User: My target is 5-hydroxyisourate hydrolase from the Terrabacteria group: MARATLSTHVLDTTNGVPAVGVEVALYSNGTLAAKGTTGTDGRVARLGEDHEPGTYRLVFDVGGYFRSRQLDTFFGSVTLEVRLRDGHQHIPLLVSRYGVVSYLGS

My starting nanobody is: DVQLVESGGGLVQAGGSLRLSCAASGFTLSKQDMYWGRQAPGKGREWVSGIYVIGGIKAYASSVKGRFTISRDNAKNTLYLQMNNLKPEDTALYYCARDLDLGSDSDDGYYWGQGTQVTVSS

This is the structural model for those sequences.
């Protein structure tokens, strides 16, 4: 049976540091499949367990991150619709107060 | 085969400088987010710095920001860490790393090199 795993990291490009304490959630058809919080290196090394391949929504609470640091931001949350495939996918998020970049890592 | 080989470590007095090198083979270094980490005796591994594919963005742990500089030479497929104003608490085994692209059950999400020792005497 094909199984997908997922990791992410969040970089705060405004401050040039890992974005520590960002809440990250993974949804399948509106149902929460996994949740995590970025660690001291800005990483969630494994978001949940194995997932069936398919389409998911990956949600980052960027607004909460910047608000906790008394910084204005354009963003509330950032949501990526992703197609998880068999194997491991690493999906970084680089965020500033007014910009975001994501890509498939590795 | 992917390999990361660190070099440039040594014994240095407090206030001194060292430049670490990480020779990468088996992949194109400029197409990967790359990192430096370190492990002091009896402690866990600590993320130190990163250089990112998008925009060449650089990031540092607060403990080294302003003293350490990450860089890379794409023609040589080599990552560097310039360490200035070294302190005894910088004593550690220093590793370069990339993101782990194929899973291991017990990993922290990194592929680490073998490391090079930096010892800062007071």
């Amino acid at each position: 049976m094909a199984r997908a795993t997922l990791s992410t990291h969040v970089l705060d490009t405004t401050n040039g540091v890992p974005a520590v304490g960002v809440e990250v959630a993974l949804y399948s058809n509106g149902t929460l499949a996994a949740k995590g919080t970025t660690g001291t290196d800005g990483r969630v090394a494994r978001l949940g367990e194995d997932h069936e391949p398919g389409t998911y929504r990956l949600v980052f609470d960027v607004g909460g991150y910047f608000r906790s640091r008394q910084l204005d931001t354009f963003f509330g949350s950032v949501t990526l619709e992703v197609r998880l495939r068999d194997g491991h996918q690493h999906i970084p998020l680089l965020v500033s107060r007014y910009g975001v970049v994501s890509y498939l890592g590795s | 085969d992917v390999q990361l080989v660190e070099s440039g470590g040594g014994l240095v007095q407090a206030g001194g400088s060292l430049r670490l090198s990480c020779a990468a083979s088996g992949f194109t270094l400029s197409k990967q987010d790359m990192y430096w980490g370190r492990q002091a005796p009896g402690k866990g591994r600590e993320w130190v710095s990163g250089i990112y594919v998008i925009g060449g963005i650089k990031a540092y742990a607060s403990s080294v920001k302003g003293r350490f500089t990450i860089s890379r030479d794409n023609a040589k497929n080599t990552l560097y860490l310039q360490m200035n104003n070294l302190k005894p608490e910088d004593t550690a085994l220093y590793y370069c790393a990339r993101d782990l692209d194929l899973g291991s059950d017990s990993d922290d999400g990194y592929y680490w090199g073998q490391g090079t020792q930096v010892t800062v005497s007071s």

How does it sit on the target?

Advisor: All structures and binding changes here are computed predictions, not lab measurements. Numbering runs sequentially along each chain, without an antibody scheme.

The binder's Y35, D99 and Y110 converge on target R43. In CDR2, Y52, I54, I57 and A59 cover target H9, L11, T13, L94, V101 and Y103, and CDR1's D33 also meets that tyrosine. Framework W47, Y60 and K65 reach target N15, G16, P18 and D41. This design is our first reference.

User: Does D99G do anything to binding at all?

Advisor: Yes, it is predicted to weaken it greatly. In CDR3, D99 forms a salt bridge with target R43 and rests against H90. Glycine offers neither charge nor side chain, which probably explains why the mutant cannot be placed reliably.

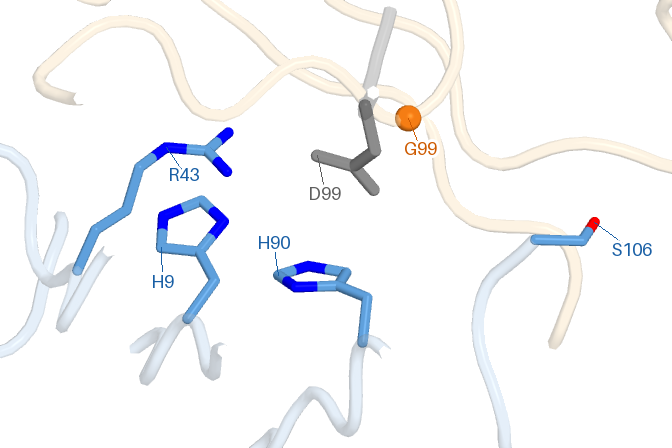
D99G near target R43 and H90, with the old side chain gray, the new residue orange and target residues blue. In every panel, a dashed line is a polar contact in that particular model; some don't hold up in repeat predictions, and the text doesn't count them.

User: Can I order I54W without worrying about losing binding?

Advisor: Yes, binding is expected to improve. I54 lies against target L94, V101 and Y103, while tryptophan here contacts L94 and V101. It gains no partner, but its broad ring may cover that hydrophobic patch better. This mutant becomes the reference.

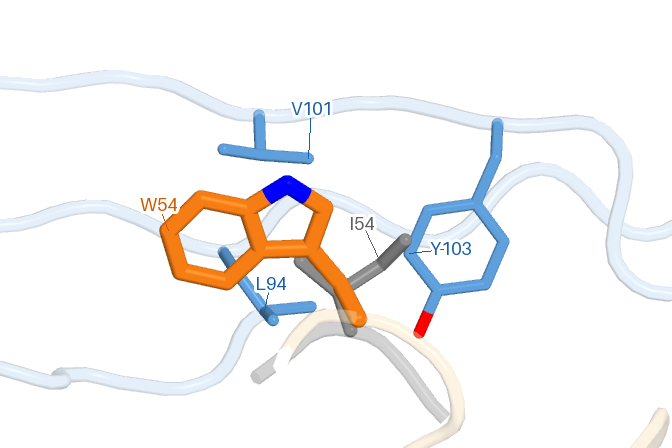
I54W beside target L94, V101 and Y103.

User: How does A59V/Y110H look for binding?

Advisor: Poor; predicted binding deteriorates sharply, with no dependable binding arrangement. A59 grazes target L11, G16 and V17, while Y110 lies against target D41 and R43 and hydrogen-bonds to both. Valine may crowd its site, or the shorter histidine may fall out of reach, but the pair cannot tell us which matters.

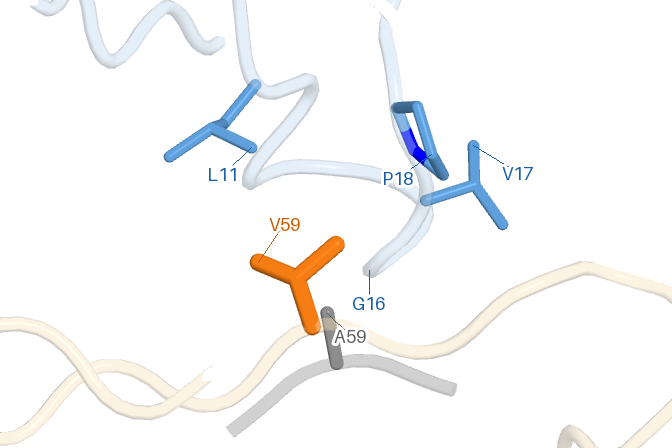
A59V among target L11, G16, V17 and P18.

User: Does binding survive W54P intact?

Advisor: No, it weakens severely in the prediction, and the binder's placement becomes uncertain. Proline removes the ring covering target L94 and V101, and its constrained backbone may also distort CDR2.

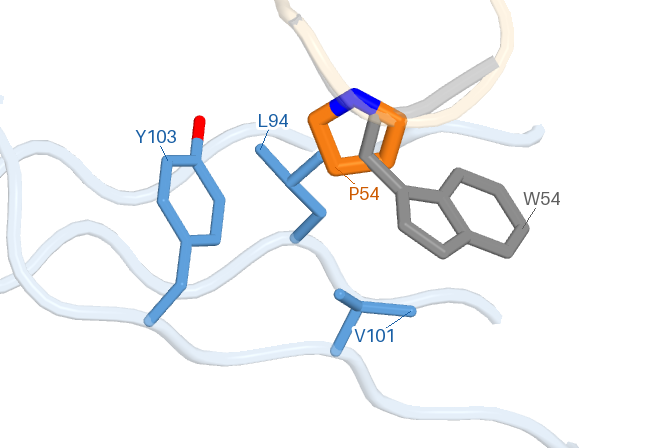
W54P facing target L94, V101 and Y103.

User: Does D99K/L102R change binding at all?

Advisor: Yes, modelled binding is far weaker, and no convincing complex emerges. Lysine puts a positive charge where D99 pairs with the positive target R43, so repulsion is plausible. Arginine adds further charge where L102 brushes target H88, and its share cannot be separated.

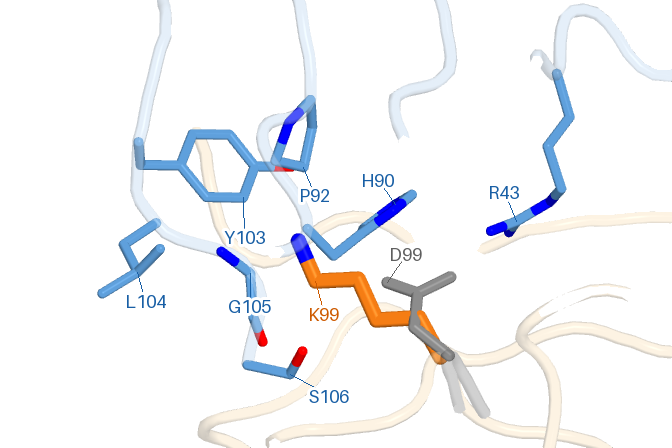
D99K overlaid on the reference pose, near target R43, H90 and P92.

User: Can I order Y110G without risking binding?

Advisor: No, predicted binding drops steeply, leaving no trustworthy pose. Glycine removes the ring that lies on target D41 and R43, along with the hydrogen-bonding hydroxyl. Made alone, this mutation suggests that the tyrosine is an anchor.

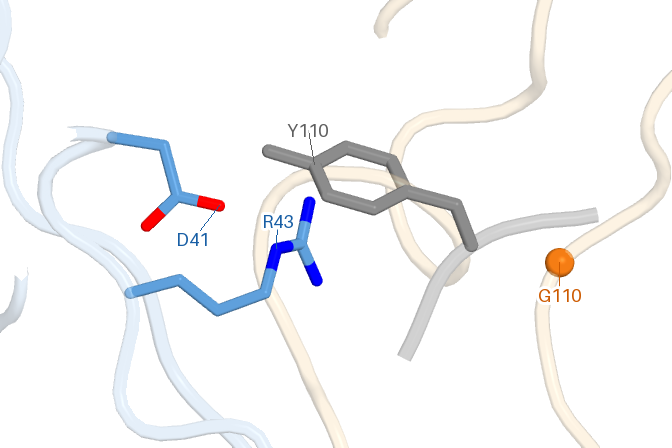
Y110G overlaid on the reference pose, with target D41 and R43.

User: How does D33E/L102A look?

Advisor: Poor; computed binding is much worse, and the binder finds no clear position. D33 hydrogen-bonds to target Y103 and sits against it. Glutamate keeps the charge, but its extra length may spoil that geometry. Trimming L102, which skims target H88, could also contribute.

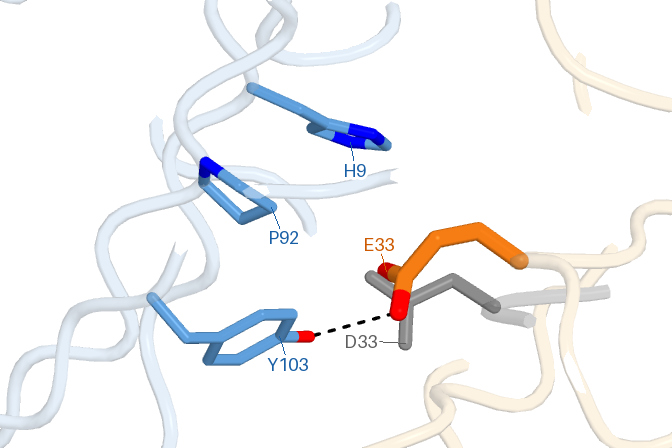
D33E near target H9, P92 and Y103.

User: Does binding survive Y52P intact?

Advisor: No, it is predicted to weaken drastically, with no reliable docking. Y52 lays its ring against target H9 and L11. Proline probably cannot cover that strand surface, and it may bend the CDR2 backbone too.

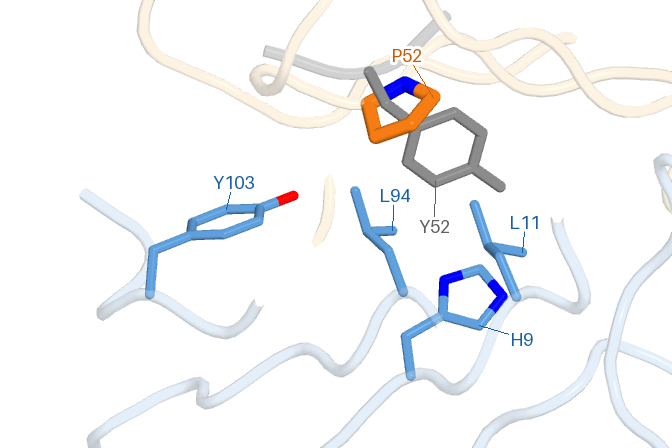
Y52P beside target H9, L11 and L94.

User: Does L100V do anything to binding?

Advisor: Not really, it is predicted to be neutral. L100 only brushes target H88 and S106, while V100 makes a backbone hydrogen bond to S106. Neither side chain seems to contribute much. The reference still carries just I54W.

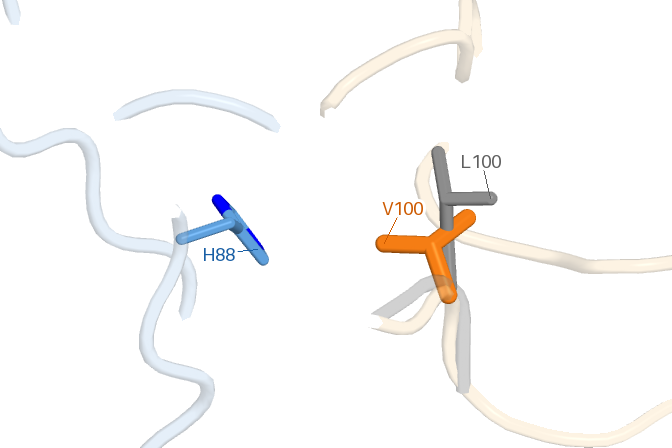
L100V next to target H88.

User: Can I order G103Y without worrying about binding?

Advisor: Yes, the prediction is that binding improves. The binder's G103 scarcely reaches target T5 and H88, whereas tyrosine settles against T5 and R46. The added surface may help, as may replacing a flexible glycine in CDR3. The reference is now I54W/G103Y.

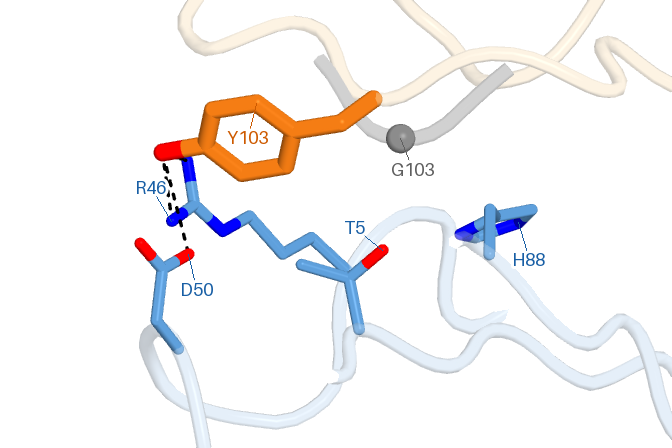
Binder G103Y among target T5, R46, D50 and H88.

User: How does W54V look for binding?

Advisor: Poor; modelled binding declines. Both residues contact target L94, V101 and Y103 in this background, so the partners alone do not explain it. Since tryptophan also outperforms isoleucine, the patch probably prefers a broad aromatic surface to a smaller branched one.

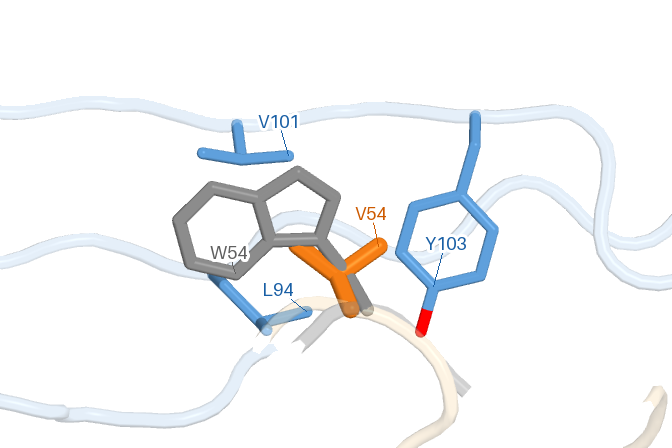
W54V against target L94, V101 and Y103.

User: Does binding survive W54V/L100G intact?

Advisor: No, it is expected to weaken. V54 keeps tryptophan's partners, and G100, like leucine, makes only glancing contact with target H88 and S106. W54V is unfavorable alone and could account for the loss, so L100G's effect is unclear.

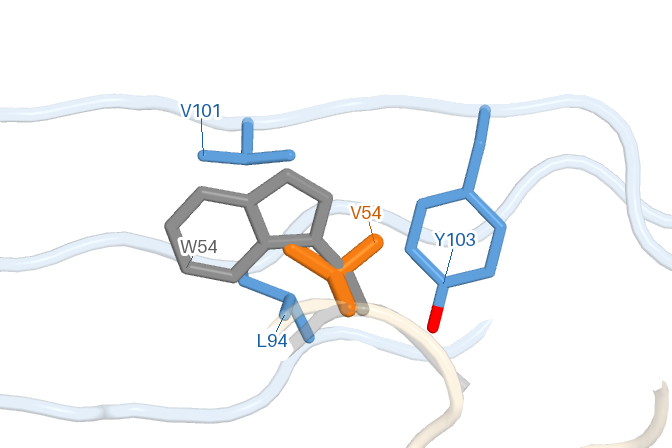
W54V in the double mutant, with target L94, V101 and Y103.

User: Does G109L affect binding at all?

Advisor: Yes, it weakens predicted binding greatly, and the complex is no longer well defined. G109 lightly touches target R43 and A45, right beside the binder's Y110. Leucine may crowd that cluster, or the loop may need a backbone shape that glycine adopts more easily.

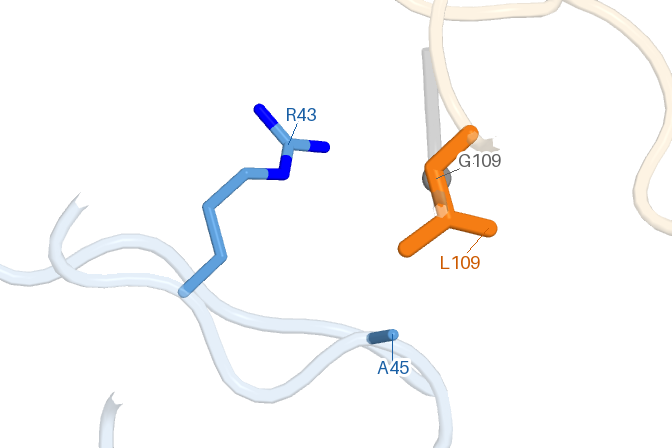
G109L near target R43 and A45.

User: Can I order L102S/Y103P without losing binding?

Advisor: Yes, binding should improve, going by the prediction. S102 grazes target H88 as leucine does. The binder's P103 gives up tyrosine's packing against target T5 and R46, and only skims T5 and H88. These contacts do not explain the gain. Proline might stiffen CDR3 and serine might suit an exposed position, but neither is tested alone. The reference becomes I54W/L102S/G103P.

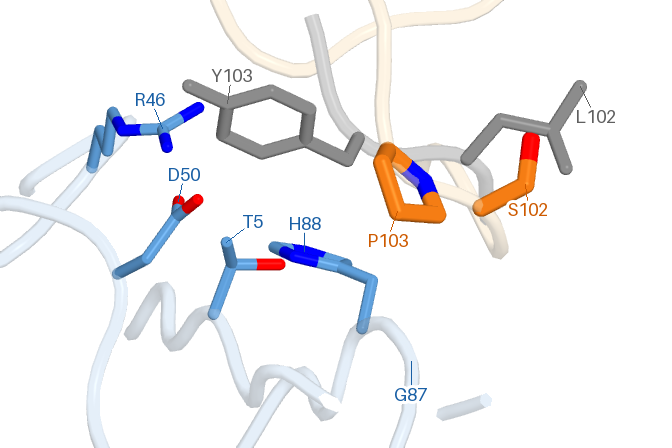
Binder L102S/Y103P near target T5, R46 and H88.

User: How does Y35Q look for binding?

Advisor: Poor; computed binding falls a long way, with no credible pose. Y35 rests on target H9 and hydrogen-bonds to R43. Glutamine can form hydrogen bonds too, but probably lacks the reach and flat surface to do both jobs.

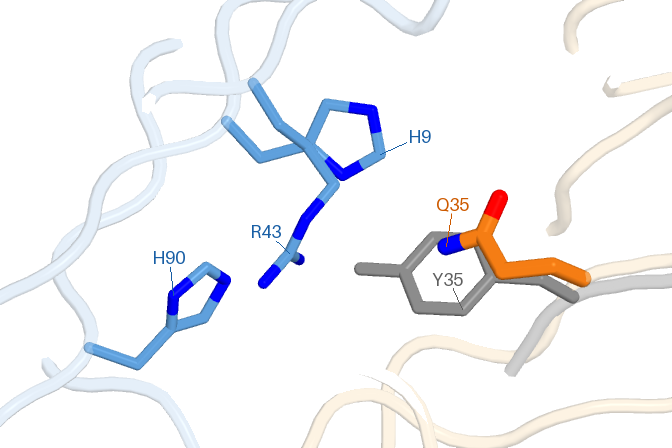
Y35Q beside target H9, R43 and H90.

User: Does binding survive A59Q intact?

Advisor: No, predicted binding weakens sharply. Glutamine keeps alanine's contacts with target L11 and G16 and adds a hydrogen bond to the backbone of D12. However, the binder's Y52 loses contact with target L94. The larger side chain may shift CDR2, costing more than the new bond returns.

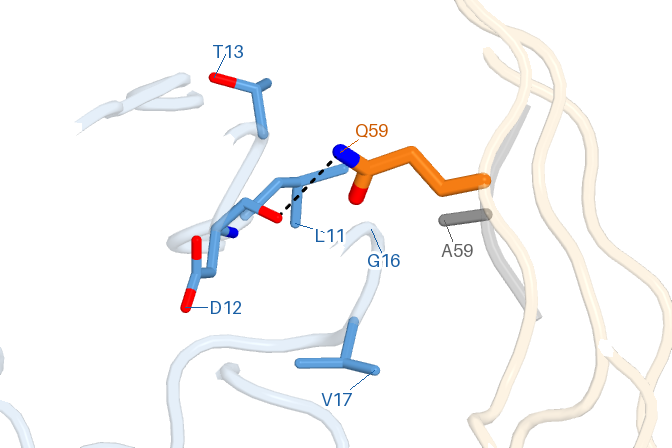
A59Q among target L11, D12 and G16.

User: Which design comes out best, and what does this target want?

Advisor: The best is I54W/L102S/G103P: DVQLVESGGGLVQAGGSLRLSCAASGFTLSKQDMYWGRQAPGKGREWVSGIYVWGGIKAYASSVKGRFTISRDNAKNTLYLQMNNLKPEDTALYYCARDLDSPSDSDDGYYWGQGTQVTVSS

It is predicted to bind far better than the start, with moderate confidence in the modelled interface.

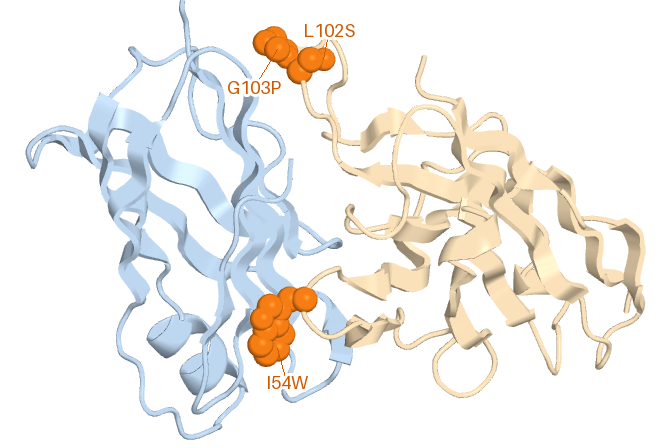
The whole final complex, with the target pale blue, the binder pale orange and the side chains changed by I54W/L102S/G103P as orange spheres.

The predictions favor a polar cluster around target R43, with an acidic residue at binder position 99 and tyrosines at 35 and 110 that both pack and hydrogen-bond. They also favor aromatic cover, with binder Y52 over target H9, L11 and L94, and binder W54 over target L94, V101 and Y103.

Binder positions 59 and 109 appear to need small residues. Serine at 102 and proline at 103 are favored as a pair, while 100 tolerates valine. Binder D33 is worth keeping against target Y103, though the evidence comes from a double mutant. The binder's W47, I57, Y60 and K65 also make contacts but are untested.

The predictions argue against removing the charge at binder position 99, stripping the aromatic anchors, putting proline at 52 or 54, or adding bulk at 59 or 109.